User: The target is a stress-response A/B barrel domain-containing protein from Sordariomycetes.

Target sequence: MTNRRLNNSCTTSILCFQITKMTVTHIVLLSFKASISQEDVKAACARFVGLKDACVDPKSGSPYILSLKGGKDNSPEGLQNGLSHGFVVEFASAADRDYYVSNDPAHQSFVKSIDGVVDKLTVLDFENGEF

Starting nanobody: QVQLVESGGGLVQAGGSLRLSCAASGRLSNILHMGWFRQAPGKEREFVAVVIWETGYTDYAHSVKGRFTISRDNAKNTVYLQMNSLKPEDTAVYYCAVHDLDDYGAAYRYWGQGTQVTVSS

The two are predicted to dock like this:
């Protein structure tokens, strides 16, 4: 299987393929300790979403996270398993995800800032279509 | 206001060594990383080396790997570049830069004035 990127100039019915690295989806599901105020919950979530801008590649100086979305659970199905908030981070490559989790100082600062605030944490990573 | 002051440049013969220093001062809330860049005449500025401030993790441009070593002194807010086995191709103005936690988006808002390194053959 190959990654596909379409652009405005691809004018034939034959598929225009470029060999691209597989994007990585990084999912973080968490809950907060009951003692943590709603104000502090919102602040932690804002810091998490802010990582999209704060995480930069030190060689280029440019942000490398493709997308970062997050929110409070509103599912009616009752299958949250005690988790209350979800965040979805998209990386262009496994190398970018590896840098984020292991070396990015903005990410490391965020992780330290939520120490003692988070109750449950579940993380799953995948490449789209890889089952 | 943040200031970065480089020192240690000069003229050296090929195969020689120099050690650059860069001290950061002023209002810094949390240094995330500091790095060295260089610009030769008529060329774009290029990345040389970076150190992640808290952990000491380092990375280098391919052209200097194995010859240059970046290090830091957290207590002095100072980064160093030890340059060994210098080549004429290393001739450039070397700039220090810092990325601080308060600088969302683009990294490296603060740069030093540059220090000239000239390697004669």
């Amino acid at each position: 299987m190959t990654n596909r990127r379409l652009n405005n100039s691809c004018t034939t019915s034959i598929l225009c393929f470029q060999i691209t690295k597989m994007t990585v989806t990084h999912i973080v599901l968490l809950s907060f300790k009951a003692s943590i105020s709603q104000e502090d919950v919102k602040a932690a979530c804002a810091r998490f979403v802010g990582l999209k801008d704060a995480c930069v590649d030190p060689k280029s100086g440019s942000p490398y996270i493709l997308s970062l979305k997050g929110g409070k659970d509103n599912s009616p199905e009752g299958l949250q398993n005690g988790l209350s908030h979800g965040f979805v981070v998209e990386f262009a490559s496994a190398a970018d995800r590896d840098y984020y989790v292991s070396n990015d100082p903005a990410h490391q600062s965020f992780v330290k800032s939520i120490d003692g605030v988070v109750d449950k944490l579940t993380v799953l990573d995948f490449e789209n279509g890889e089952f | 206001q943040v200031q970065l002051v480089e020192s240690g440049g000069g003229l050296v013969q090929a195969g020689g060594s120099l050690r650059l220093s860069c001290a950061a001062s002023g209002r810094l809330s949390n240094i995330l990383h500091m790095g060295w860049f260089r610009q030769a005449p008529g060329k774009e500025r290029e990345f040389v080396a970076v150190v992640i401030w808290e952990t000491g993790y380092t990375d280098y441009a391919h052209s200097v790997k194995g010859r240059f070593t970046i290090s830091r002194d957290n207590a002095k807010n100072t980064v160093y570049l030890q340059m060994n086995s210098l080549k004429p191709e290393d001739t450039a103005v070397y700039y220090c830069a810092v990325h601080d936690l308060d600088d969302y988006g683009a990294a490296y808002r603060y740069w030093g004035q540059g220090t000239q390194v000239t390697v004669s053959s």

All structures and outcomes here come from comparing computed models of the interface, not from measurement.

With each chain numbered sequentially, how does the binder edit I52T alter the interaction?

Reply: The predicted interaction is diminished. Ile52, in the binder's CDR2, rests against target Pro105, and the mutant has no reliable placement on the target. Smaller, more polar threonine probably covers the proline ring less well.

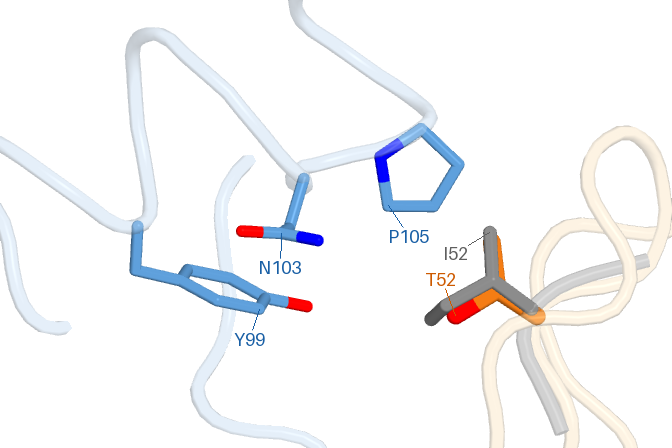
I52T near target Tyr99, Asn103 and Pro105, with the old side chain gray, the new one orange and target residues blue. Only one of the repeated predictions is pictured each time, with dashes for its possible hydrogen bonds; the text follows the consensus of the predictions, so the two can differ.

User: What would you expect L101M to do to binding strength, if anything?

Reply: Probably nothing. In CDR3, both Leu101 and its replacement only graze target Ser109, so one nonpolar side chain seems to stand in for another. The starting design is kept.

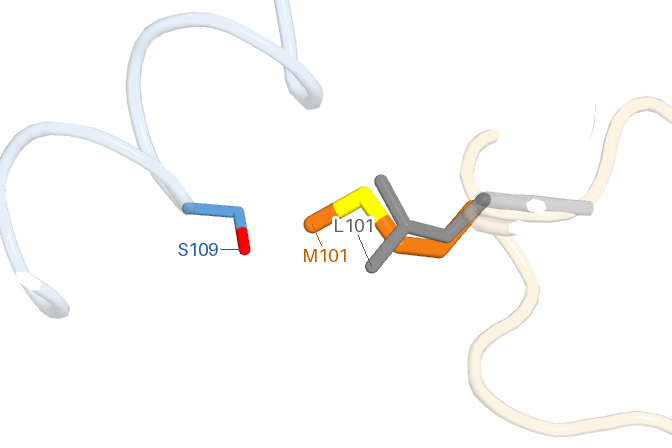
L101M beside target Ser109.

User: True or false: the D59Y mutant would outperform the starting design.

Reply: False, it is predicted to underperform. Asp59 in CDR2 lies against target Lys59 and forms a salt bridge with it. Tyrosine cannot supply that negative charge, which may be why the mutant's position is uncertain.

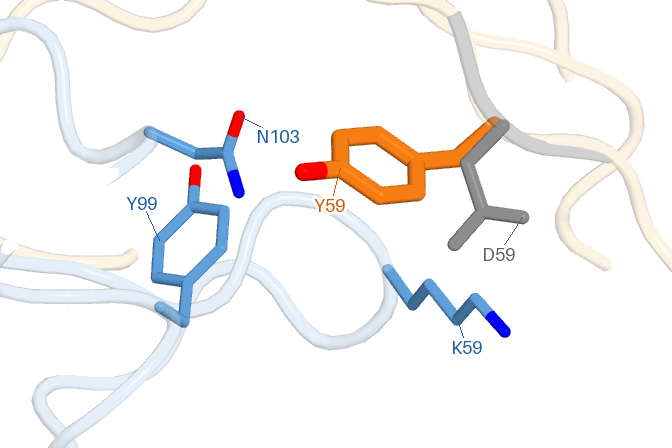
D59Y laid onto the earlier design's pose, with target Lys59, Tyr99 and Asn103.

User: If N30I and I52Y were made together, would binding suffer?

Reply: No, predicted binding improves, and both edits carry forward. Position 30 in CDR1 just brushes target Ser109 before and after. Binder Tyr52 keeps isoleucine's contact with target Pro105, reaches Pro58 and Tyr99, and hydrogen bonds to the latter. Binder His33 also gains Pro105, although contacts with target Ala54 and Asn103 and a salt bridge to Lys112 disappear. Tyrosine's ring and hydroxyl are a plausible cause, but neither edit is tested alone.

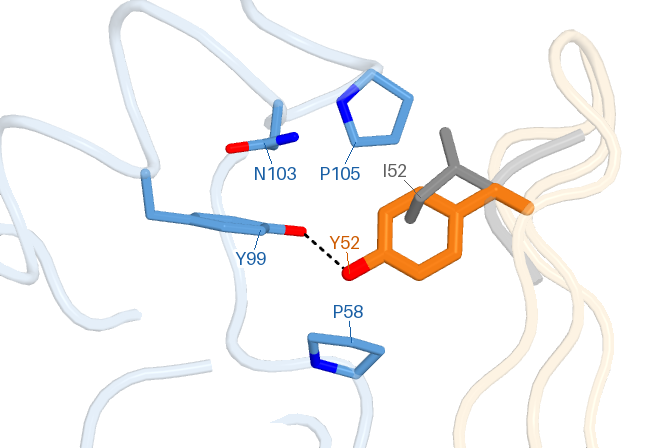
I52Y among target Pro58, Tyr99, Asn103 and Pro105.

User: How do H33V and D59W together alter the interaction?

Reply: It is greatly diminished in the prediction. His33 in CDR1 touches target Pro58 and Pro105, whereas valine hardly reaches Pro105. Binder Trp59 meets target Pro58 and Tyr99 but gives up the salt bridge to Lys59. Either loss could be responsible, and a restored bridge from binder Glu54 to target Lys112 does not compensate.

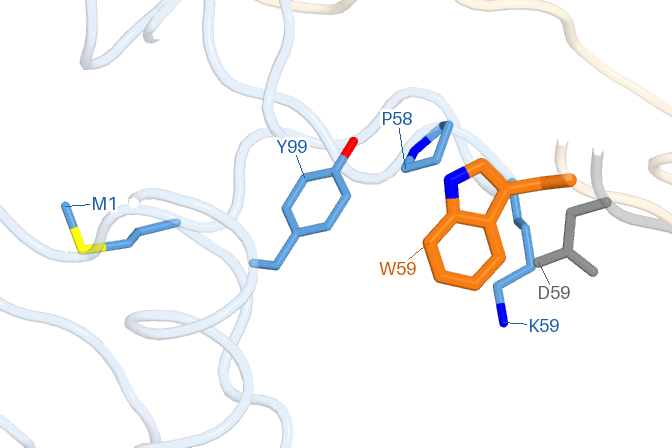
D59W with target Met1, Pro58, Lys59 and Tyr99.

User: What would you expect from L101H?

Reply: Probably much weaker binding. Binder Leu101 only skims target Ser109, yet histidine leaves the complex without a dependable arrangement. So slight a contact does not explain this, though the tolerance of methionine suggests a preference for flexible, nonpolar side chains.

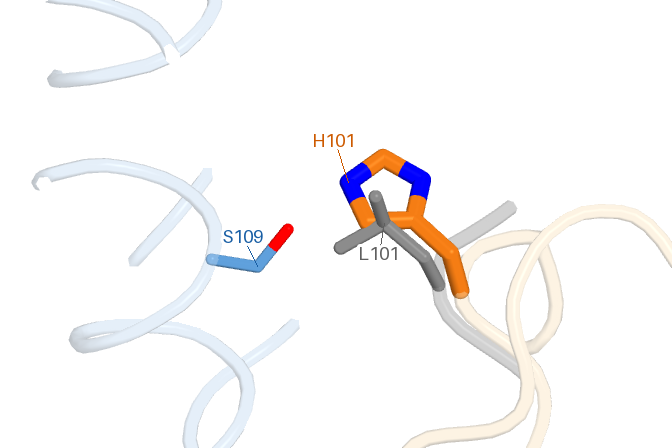
L101H beside target Ser109.

User: True or false: Y108N would outperform the best design so far.

Reply: False, it is predicted to fall far short. Tyr108 in CDR3 lies against target Pro58 and Gly61 and hydrogen bonds to the Pro58 backbone, while asparagine holds no lasting contact. Binder Ala107 also loses target Val56 and its backbone bond to Gly61, and binder His33 loses target Pro105. New contacts with target Ala54 and Ser60 apparently cannot offset this.

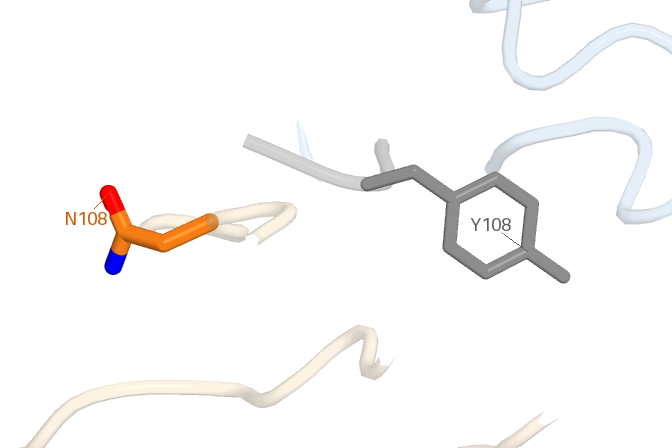
Y108N, with the old binder laid onto the new pose.

User: If D59M were made, would binding suffer?

Reply: Yes, predicted binding suffers badly. Methionine removes the charge that pairs binder Asp59 with target Lys59, and no convincing complex emerges. Together with the tyrosine and tryptophan mutants, this suggests that neutral bulk cannot replace the salt bridge.

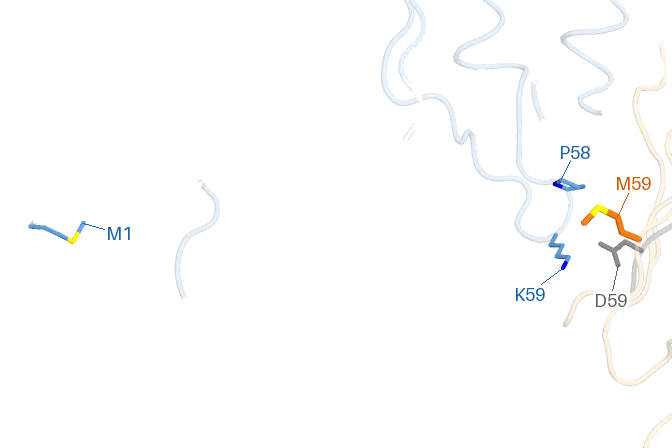
D59M near target Met1, Pro58 and Lys59.

User: State how L101V with A107I alters the interaction.

Reply: The modelled interaction is sharply diminished. Binder Leu101 has little contact, but Ala107 in CDR3 nestles against target Val56 and Gly61, bonding backbone to backbone with the glycine. The mutant cannot be placed reliably. Isoleucine may crowd that close approach, though the valine could also be at fault.

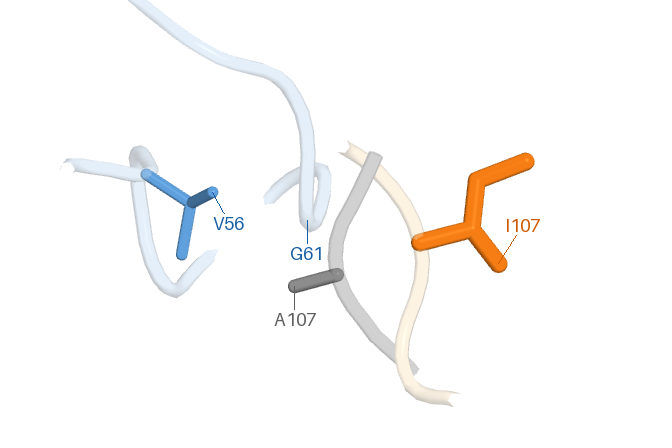
A107I with target Val56 and Gly61.

User: What would H33Q do to binding strength, if anything?

Reply: Probably weaken it greatly. Binder His33 spans target Pro58 and Pro105, and with glutamine the binding geometry becomes uncertain. A flexible polar amide is likely a poor substitute for a flat ring against prolines.

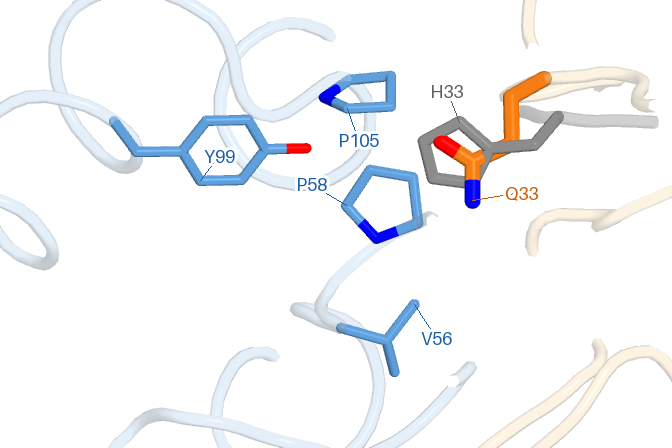
H33Q among target Val56, Pro58, Tyr99 and Pro105.

User: True or false: Y108K would outperform the best design so far.

Reply: True, it is predicted to bind better, and the edit is kept. Lysine makes no persistent contact, giving up tyrosine's hold on target Pro58 and Gly61. Elsewhere, binder Phe37 meets target Lys59, binder Leu101 meets target Ala54, and binder Glu54 regains its salt bridge to target Lys112. Binder Val50 and Tyr52 leave target Pro58, and the backbone bond to Gly61 goes.

Asparagine also lost tyrosine's contacts and fared far worse, so removing the ring is no explanation by itself. The benefit may be indirect, through a shift in how the binder sits.

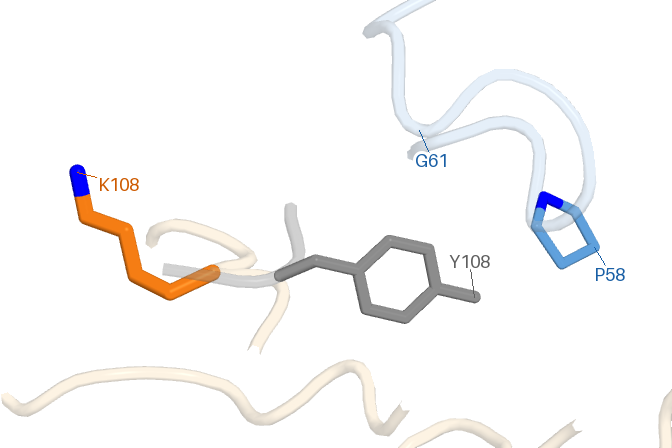
Y108K near target Pro58 and Gly61.

User: If L32F and Y52K were made, would binding suffer?

Reply: Yes, it is expected to suffer severely. Leu32 in CDR1 covers target Pro105 and Ala106, while binder Tyr52 touches target Pro105 and hydrogen bonds to Tyr99. The mutant finds no trustworthy fit. Phenylalanine may be too bulky, and lysine lacks tyrosine's ring and hydroxyl, but their effects cannot be separated.

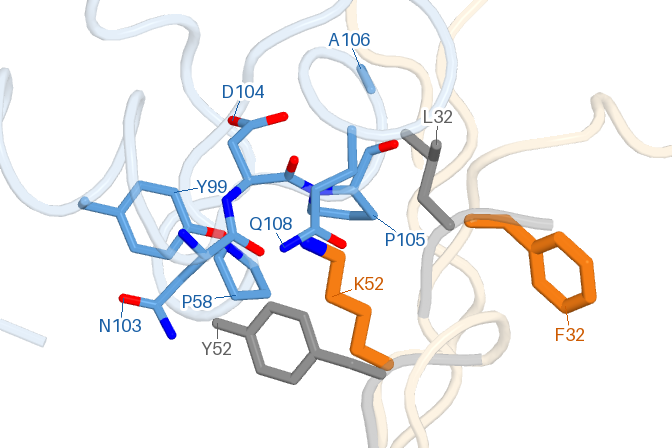
Y52K and L32F laid onto the earlier design's pose, with target residues including Pro58, Tyr99, Pro105 and Ala106.

User: How does H99F alter the interaction?

Reply: The computed interaction is greatly diminished. His99 in CDR3 touches target Val56, and phenylalanine keeps that contact and adds Ala54. Binder Val50 and Tyr52 regain target Pro58, but binder His33, Phe37 and Leu101 lose target Pro105, Lys59 and Ala54, respectively. The larger, nonpolar ring may gain local contact at the expense of the wider fit.

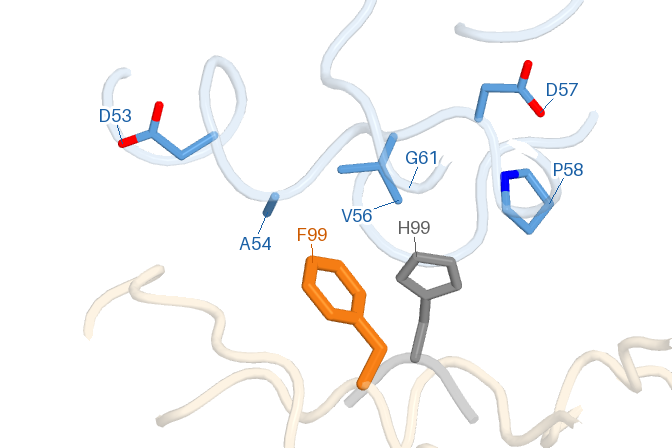
H99F with target residues including Ala54, Val56 and Pro58.

User: What would you expect from I30L with R109S?

Reply: Probably a large drop in binding. Binder position 30 still only grazes target Ser109. Arg109 in CDR3 hydrogen bonds to the backbone of target Ser60, whereas the short serine keeps no stable contact. Despite gains elsewhere, the backbone bond from binder Ala107 to target Asp53 also goes, as does packing by binder His33 and Leu101. Losing arginine's reach is a plausible cause, though the pair does not isolate it.

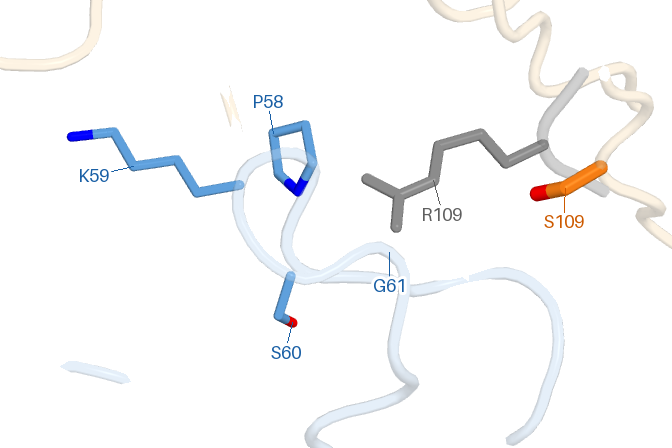
R109S beside target Pro58, Lys59, Ser60 and Gly61.

User: True or false: H99L with A106Y would outperform the best design so far.

Reply: False, it is predicted to do far worse. Binder His99 rests on target Val56, and binder Ala106 lightly touches target Asp53 and Ala54. The mutant's placement is unresolved, so the contacts cannot say whether losing histidine or adding tyrosine's bulk matters more.

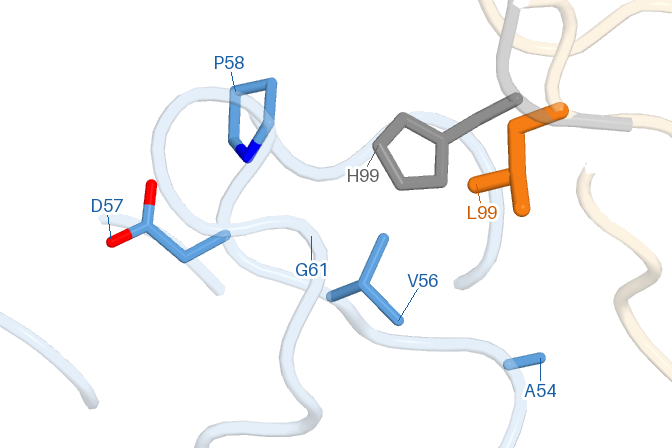
H99L with target residues including Ala54, Val56 and Pro58.

User: If L32G and H99I were made, would binding suffer?

Reply: Yes, modelled binding suffers heavily, and no clear bound arrangement remains. Glycine removes the binder side chain covering target Pro105 and Ala106, while isoleucine replaces the polar ring beside target Val56 with a branched hydrocarbon. Either or both could account for the drop.

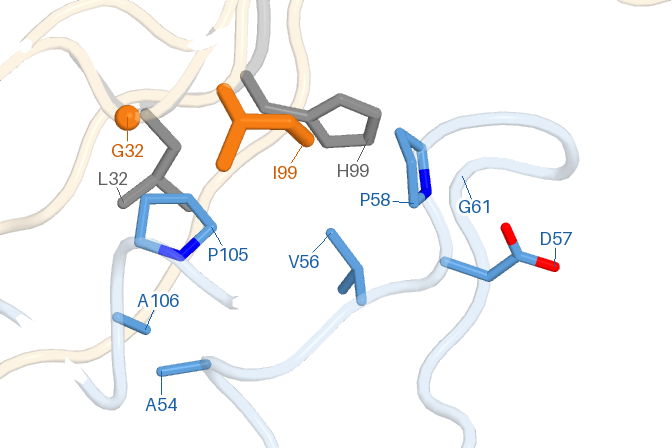
H99I and L32G with target residues including Val56, Pro58, Pro105 and Ala106.

User: State how H33F alters the interaction.

Reply: The predicted interaction is enhanced, and the edit is kept. Binder Phe33 touches target Pro58 and Pro105, just as histidine did, while binder Glu54 loses its bridge to target Lys112 and binder His99 leaves target Val56. The contacts alone do not explain the gain. A nonpolar aromatic face may suit the prolines better, consistent with the poor showing of mutants carrying glutamine or valine here.

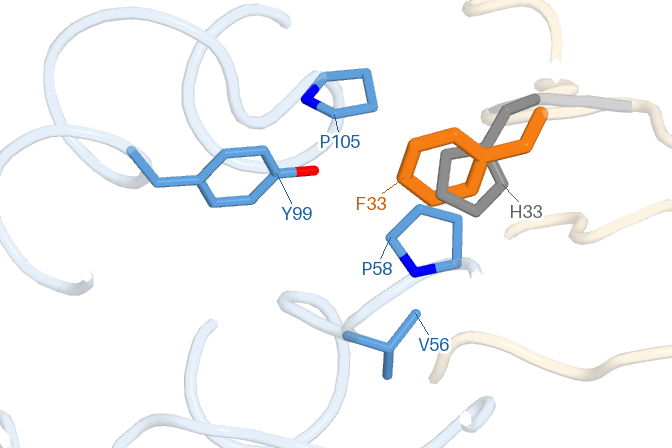
H33F among target Val56, Pro58, Tyr99 and Pro105.

User: Which design is best overall?

Reply: The one carrying N30I, H33F, I52Y and Y108K. It is predicted to bind far better than the start, with a confidently modelled interface.

Final sequence: QVQLVESGGGLVQAGGSLRLSCAASGRLSIILFMGWFRQAPGKEREFVAVVYWETGYTDYAHSVKGRFTISRDNAKNTVYLQMNSLKPEDTAVYYCAVHDLDDYGAAKRYWGQGTQVTVSS

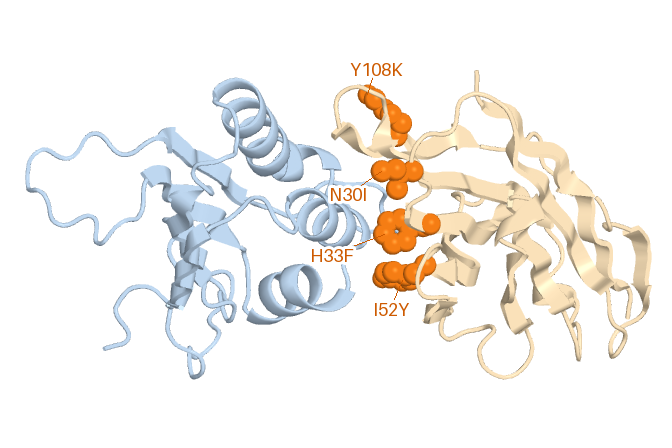
The whole final complex, with the target pale blue, the binder pale orange and side chains that differ from the start as orange spheres.

User: What does this target want from a binder?

Reply: The predictions favor nonpolar and aromatic cover for its prolines. Binder Phe33 spans target Pro58 and Pro105, binder Leu32 covers the helical Pro105 and Ala106 of the target, and binder Tyr52 combines packing on Pro105 with a hydrogen bond to target Tyr99.

At the target's loop, they favor a negative charge at binder position 59 to pair with target Lys59, which also lies against framework Phe37 and Phe47. In CDR3, the preferred residues are His99 by target Pro58, a leucine-like side chain at 101 by target Ala54, a small Ala107 bonded to the backbone of target Asp53, and Arg109 reaching the backbone of target Lys59 and Ser60. Lysine is favored at binder position 108 despite having no steady partner.

In the binder, the predictions argue against neutral replacements at 59, threonine at 52, glutamine at 33, phenylalanine at 99, histidine at 101 and asparagine at 108. Resizing positions 32, 107 or 109 also looks risky, though that evidence comes only from paired edits.